A tryptophan at the end of a strand marks this site on a bacterial DUF559 domain-containing protein, with helices and charged side chains around it. The binder is a nanobody, and each candidate is compared with the reference, the best design up to that point. All structures and effects here are computed, and none has been confirmed by experiment.

Target sequence: MQRKWIFARKLRNEATDAEQHLWRYLRREQLAGFKFRRQYPIAGYIVDFVCLSARLVLELDGGQHLDALSYDIKRTQALESEGYRVLRFWNDDVLLRREAVLEEVLRHLPRGDEGG

Starting nanobody: EVQLVESGGGLVQPGGSLTLSCAASGFTISSNAMAWYRQAPGKKRELVAGITSGGGTNYMDSVKGRFTISRDNAKNSVYLQMNSLRAEDTAVYYCATTPRNTLLSLEGGKADLWGQGTLVTVSS

Predicted complex (target, then binder):
């Protein structure tokens, strides 16, 4: 019981840390000039991050349970049906491989056409 | 039940070919990344090939040009065509899936659901 409680608390803390960590590099249009918003409502969900002009949603989580798998699939499909591309990342990748995560995000943003 | 089931493994001579199949049940794969991993005895599990929902693919260097990953969302299945097989390709091959639909997210041996594996033995 004590280990299970400590493990669950660690997972929640890592999710908060990962979101705060990534936001430091997305805010103020610092990723190639694109505006990201956090905790934004789309299709009945509150998404972690979105760039509205690129219709790109970013989602972070640890995804350790089968119930989470079904939920994540339904959530992604709902967002995609509204015309959004959804990128999901493991919290560990955001915390430990942040530059690779940002490069992946950049790959899905419009290149060479910043006009909008 | 939610599961991935691999098939198509077996014994094959060097230079031979095999097609591995992975069927998903209890969920649809259309928005997920799919991957094949392999693990030889005494070795760490390694990513062999991955495919995103949009069809982007990545391969480990030693299988490029020999292996092809593909998906058929209508059959809710993913495949690994293995050609020009070598002894070092001997391993248990696992199908895996994650809603983290990027090739980056398949690295590190993480996935939300794994199959039980199918054995491929390449032996003269």
């Amino acid at each position: 019981m004590q280990r299970k409680w400590i493990f669950a608390r660690k997972l929640r803390n890592e999710a908060t840390d990962a979101e705060q960590h990534l936001w430091r590099y997305l805010r103020r249009e610092q990723l190639a000039g694109f505006k990201f918003r956090r905790q934004y409502p789309i299709a009945g969900y509150i998404v972690d991050f979105v760039c509205l002009s690129a219709r790109l949603v970013l989602e972070l989580d640890g995804g350790q349970h089968l119930d989470a798998l079904s939920y994540d699939i339904k959530r992604t499909q709902a967002l995609e049906s509204e015309g959004y591309r959804v990128l999901r990342f493991w919290n560990d990748d955001v915390l430990l491989r942040r530059e690779a995560v940002l490069e992946e995000v950049l790959r899905h943003l419009p290149r060479g056409d910043e006009g909008g | 039940e939610v599961q991935l089931v691999e098939s198509g493994g077996g014994l094959v001579q060097p230079g031979g070919s095999l097609t591995l199949s992975c069927a998903a049940s209890g969920f649809t794969i259309s928005s997920n990344a799919m991957a094949w991993y392999r693990q030889a005895p005494g070795k760490k599990r390694e990513l062999v090939a991955g495919i995103t929902s949009g069809g982007g693919t990545n391969y480990m260097d030693s299988v490029k040009g020999r292996f092809t990953i593909s998906r058929d969302n209508a059959k809710n299945s993913v495949y690994l065509q293995m050609n020009s097989l070598r002894a070092e390709d001997t391993a248990v091959y696992y199908c895996a899936t994650t809603p983290r639909n990027t090739l980056l997210s398949l690295e590190g041996g993480k996935a939300d659901l794994w199959g039980q594996g199918t054995l491929v033995t390449v032996s003269s």

Residues are numbered sequentially along each chain, not by an antibody scheme.

## Ser105 to Asn

With Ser105 to Asn in CDR3, the nanobody is predicted to bind more weakly. The serine hydrogen-bonds to the backbone of target Arg88 and, through its own backbone, to target Trp90. The candidate cannot be placed reliably on the target, so the cause is unclear.

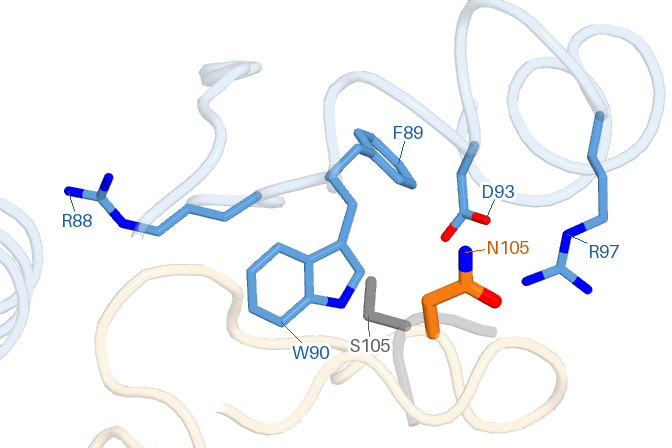
Ser105 to Asn, laid onto the reference pose, with the old side chain gray, the new one orange, and target residues including Arg88 and Trp90 blue. In every panel, a dashed line is a polar contact in that particular model; the text goes by what most predictions agree on, which may be fewer bonds.

## Asn32 to Trp

Asn32 to Trp in CDR1 is expected to help. Asparagine rests against target Ile73, while tryptophan covers Leu69 as well. A broad aromatic ring probably suits this hydrophobic helix face. The pose also shifts, with new hydrogen bonds from binder Ser30 and Thr52 to target Arg85 and Glu104 and less CDR3 packing, so the benefit may not be purely local. This candidate becomes the reference.

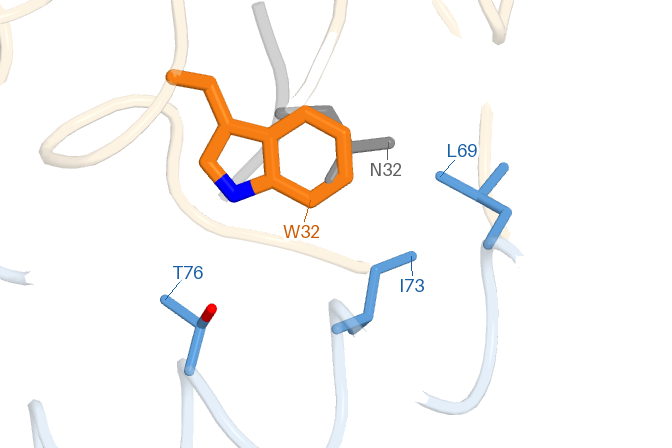
Asn32 to Trp beside target Leu69, Ile73 and Thr76.

## Ser53 to Met

Predicted affinity falls with Ser53 to Met in CDR2. Serine hydrogen-bonds to target Glu104 and His108, whereas methionine lies against target Arg85. Binder Thr52 and Gly54 also lose their bonds to Glu104, suggesting that the long nonpolar side chain unsettles the loop's polar contacts. Serine stays.

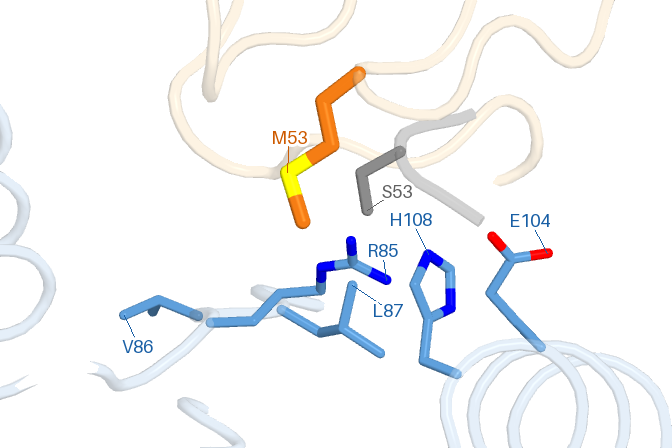
Ser53 to Met with target Arg85, Glu104 and His108.

## Asn101 to Thr

In CDR3, Asn101 to Thr is predicted to be harmful. Threonine keeps the backbone pairing with target Arg88, adds a side-chain hydrogen bond to that backbone, and touches target Leu87, Phe89 and Glu104. However, binder Ser30 and Ser53 lose hydrogen bonds to target Arg85 and Glu104, which may outweigh the local gains. The reference is unchanged.

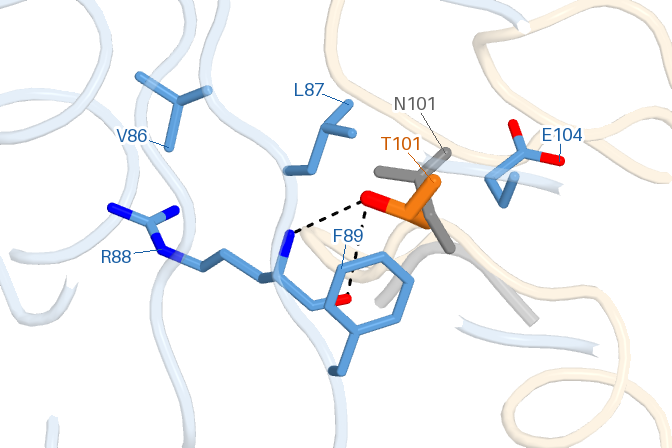
Asn101 to Thr near target Leu87, Arg88, Phe89 and Glu104.

## Ser30 to Met

The candidate carrying Ser30 to Met in CDR1 is predicted to bind more tightly. Serine touches target Arg85 and makes a backbone hydrogen bond to it. Methionine gives up that bond but lies against both Arg85 and target Glu80, plausibly covering the carbon stems of these charged side chains. The substitution is carried forward.

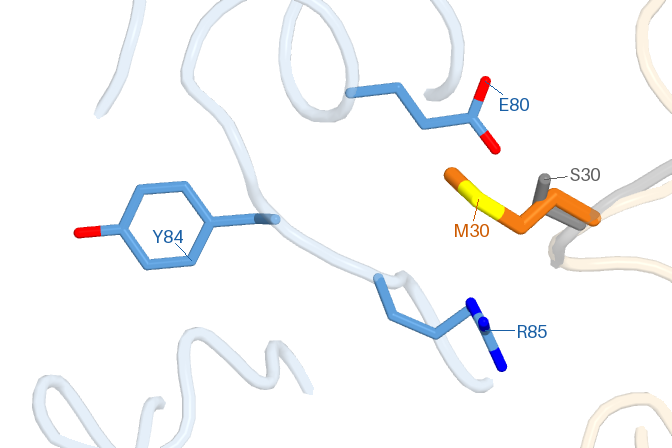
Ser30 to Met with target Glu80, Tyr84 and Arg85.

## Asn101 to Thr alongside Met30

When Asn101 to Thr is repeated on the new reference, predicted affinity falls sharply. Threonine again bonds to the target's Arg88 backbone and meets Leu87 and Glu104. Binder Ser53 again loses its hydrogen bond to target Glu104, and binder Thr102 loses its bond to target Asp93. Branching near the backbone may displace neighbouring residues, though the contacts hardly explain so large a drop. Asparagine stays.

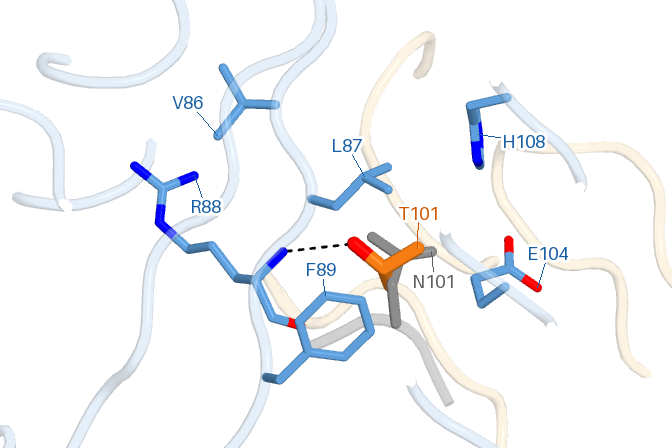
Asn101 to Thr among target Leu87, Arg88, Glu104 and His108.

## Gly54 to Ser

Gly54 to Ser in CDR2 is expected to hurt. The glycine backbone hydrogen-bonds to target Glu104 and His108. Serine adds a side-chain bond to Glu104 and touches target Arg107, but the His108 bond disappears. Even a small side chain may alter how this backbone approaches the helix, and the substitution is dropped.

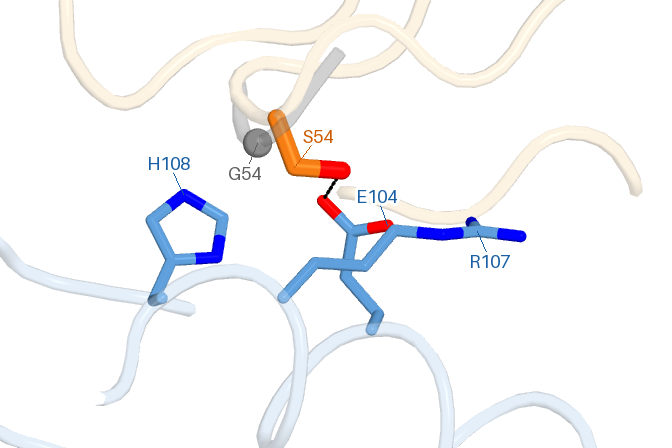
Gly54 to Ser facing target Glu104, Arg107 and His108.

## Leu104 to Ile

Leu104 to Ile in CDR3 is predicted to be harmless, with no gain either. Both isomers lean on target Arg97, so the position of the branch seems unimportant. The reference keeps leucine.

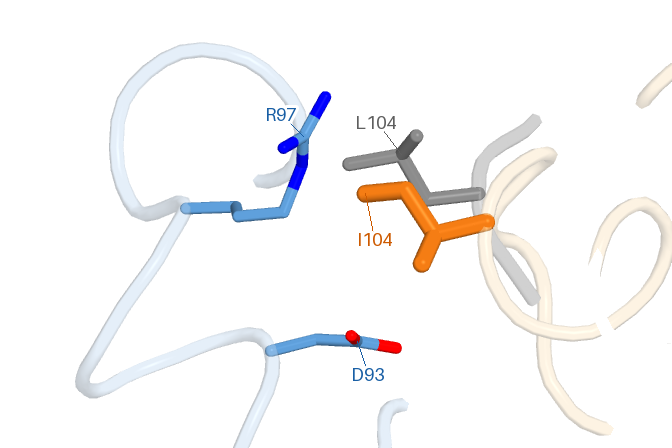
Leu104 to Ile beside target Asp93 and Arg97.

## Ser53 to Asp

With Ser53 to Asp, the nanobody is predicted to bind far more weakly. Aspartate still hydrogen-bonds to target His108 and gains a salt bridge to target Arg85. Yet it puts a negative charge beside target Glu104, where serine offers a hydrogen bond. Like methionine, it forfeits that bond, and repulsion probably adds to the cost. Serine is retained.

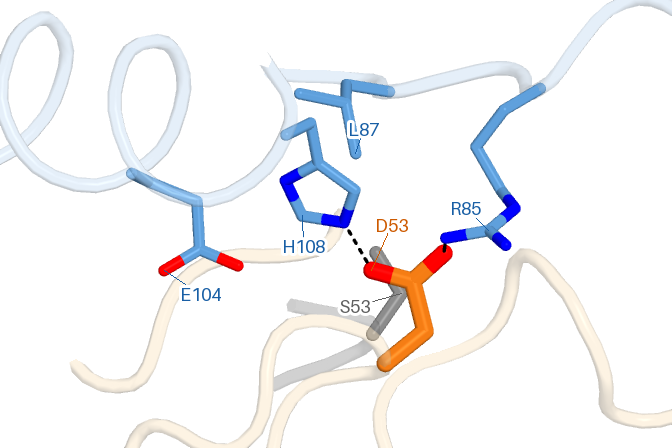
Ser53 to Asp among target Arg85, Glu104 and His108.

## Leu104 to Pro

Predicted affinity holds steady with Leu104 to Pro. Leucine's contact with target Arg97 is lost and proline finds no consistent partner, while binder Asn101 picks up target Phe89. Either the leucine contributes little or the new contact compensates. Proline is not adopted.

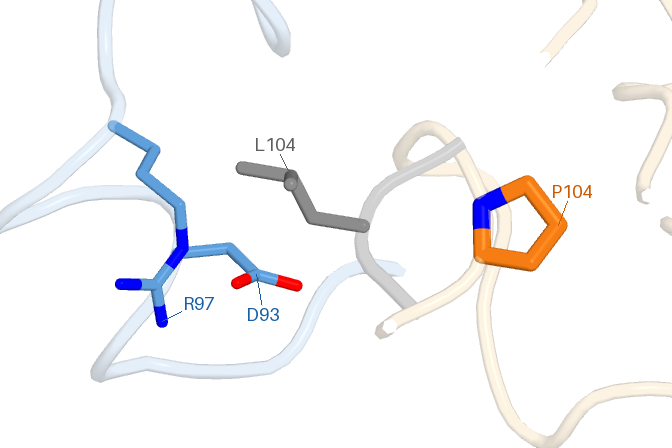
Leu104 to Pro with target Asp93 and Arg97.

## Gly54 to Phe

Gly54 to Phe is predicted to be very harmful. The ring reaches target Arg85, Leu87 and His108, but glycine's backbone bonds to target Glu104 and His108 vanish. Binder Thr52 also parts from Glu104, and binder Met30 from target Glu80. Together with the serine result, this suggests that larger side chains increasingly disturb the close fit of CDR2. Glycine remains.

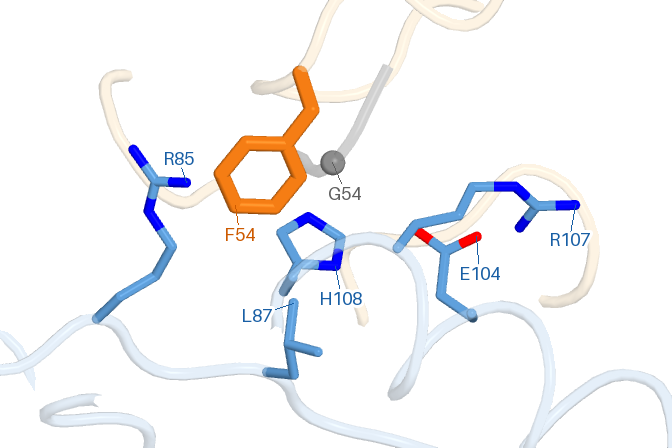
Gly54 to Phe near target Arg85, Leu87, Glu104 and His108.

## Leu104 to His

With Leu104 to His, predicted affinity rises. Histidine sits against target Arg97 as leucine does, while binder Ser53 loses its bond to target Glu104 and binder Pro99 leaves target Asp72. These contacts do not explain the gain, although a flat, polar ring might suit the arginine better than aliphatic side chains do. This candidate is now the reference.

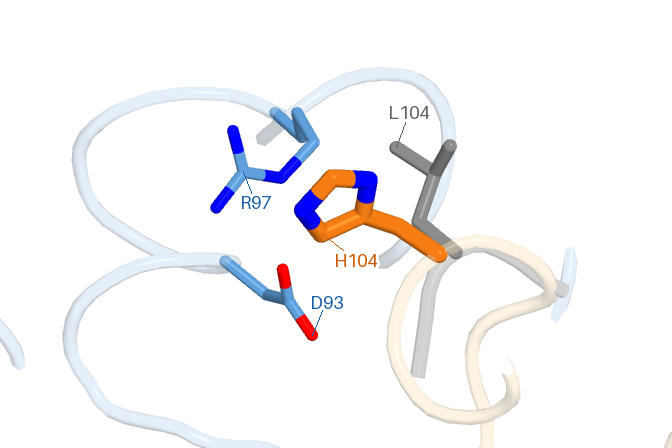
Leu104 to His next to target Asp93 and Arg97.

## Phe27 to Leu

Phe27 to Leu in CDR1 is expected neither to help nor to hurt. Either side chain meets target Ile73, so hydrophobic contact seems sufficient without a ring. Binder Thr28 loses its hydrogen bond to target Glu80 at no evident net cost. Phenylalanine is kept.

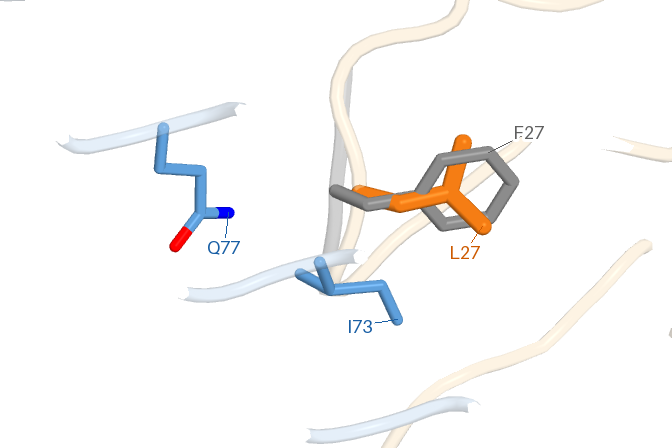
Phe27 to Leu beside target Ile73 and Gln77.

## Arg100 to Leu

The CDR3 substitution Arg100 to Leu is predicted to be harmful. Arginine forms salt bridges with target Asp61 and Asp72 and lies along Arg88, Phe89 and Trp90. Leucine retains only the aromatic partners, and binder Phe27 loses touch with target Ile73. The missing charge pairing is the likely cause, and arginine stays.

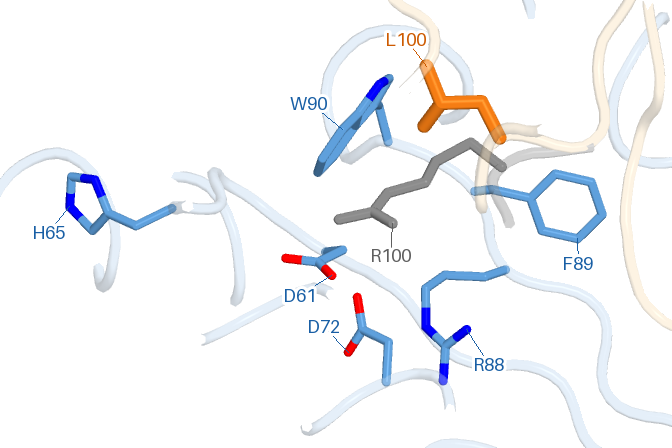
Arg100 to Leu among target Asp61, Asp72, Phe89 and Trp90.

## Ser31 to Glu

Changing Ser31 to Glu in CDR1 is expected to hurt. Serine hydrogen-bonds to target Glu80 and the backbone of target Val86. Glutamate touches more of the surface, including target Thr76 and Arg85, but cannot donate those bonds and brings like charge close to Glu80. Both effects probably count against it, so the reference stands.

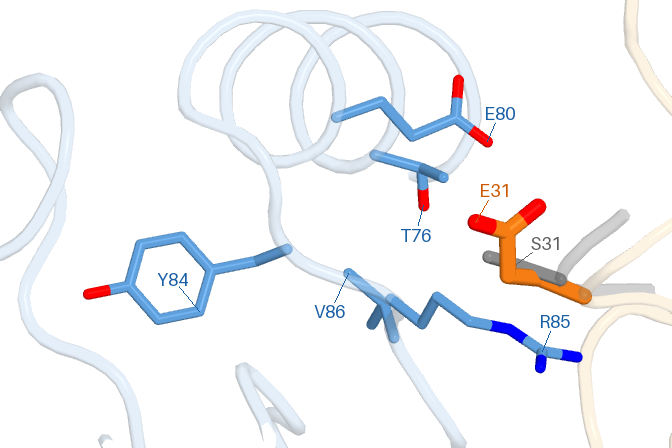
Ser31 to Glu with target Thr76, Glu80, Arg85 and Val86.

## Ser105 to Tyr

Ser105 to Tyr leaves predicted affinity about the same. In this reference, serine hydrogen-bonds to target Asp93. Tyrosine bonds to target Asp92 instead and spreads over Trp90, Asp92 and Asp93, apparently an even trade. Size alone is therefore unlikely to explain the asparagine result, which comes from a different reference. Serine remains.

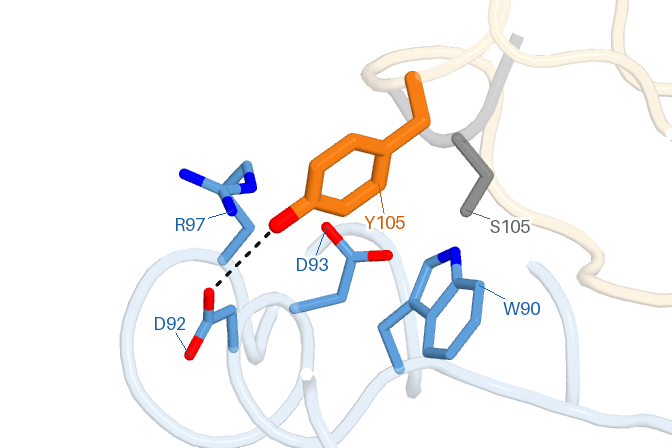
Ser105 to Tyr near target Trp90, Asp92 and Asp93.

## The highest-ranked design

The best design combines Asn32 to Trp, Ser30 to Met and Leu104 to His. It is predicted to bind far more tightly than the starting nanobody, and its interface is modelled with confidence.

Final sequence: EVQLVESGGGLVQPGGSLTLSCAASGFTIMSWAMAWYRQAPGKKRELVAGITSGGGTNYMDSVKGRFTISRDNAKNSVYLQMNSLRAEDTAVYYCATTPRNTLHSLEGGKADLWGQGTLVTVSS

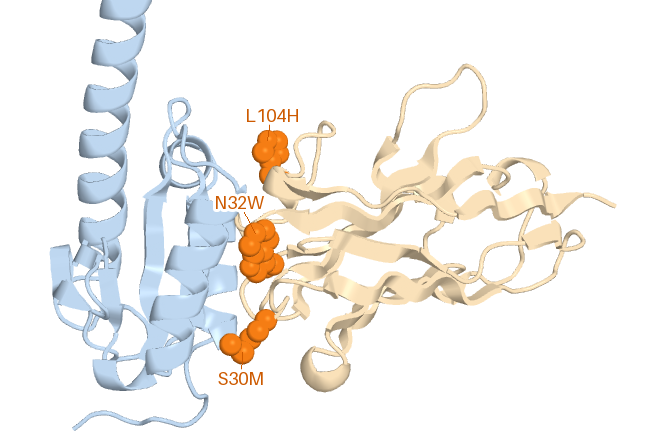
The whole final complex, with the target pale blue, the binder pale orange, and binder Met30, Trp32 and His104 as orange spheres.

## What this target wants

In CDR1, the predictions favor a large aromatic at position 32 over target Leu69 and Ile73, a long nonpolar side chain at 30 against target Glu80 and Arg85, and a small hydrogen-bond donor at 31. Position 27 accepts phenylalanine or leucine.

In CDR3, they favor arginine at 100, pairing with target Asp61 and Asp72 beside Trp90, and asparagine over threonine at 101, where the backbone meets the target strand. Histidine is preferred at 104, next to target Arg97, while serine and tyrosine fare alike at 105.

In CDR2, they favor serine at 53 and glycine at 54, close to target Glu104 and His108. They argue against bulk in this loop, against acidic side chains beside target Glu80 or Glu104, and against extra packing that costs neighbouring residues their hydrogen bonds.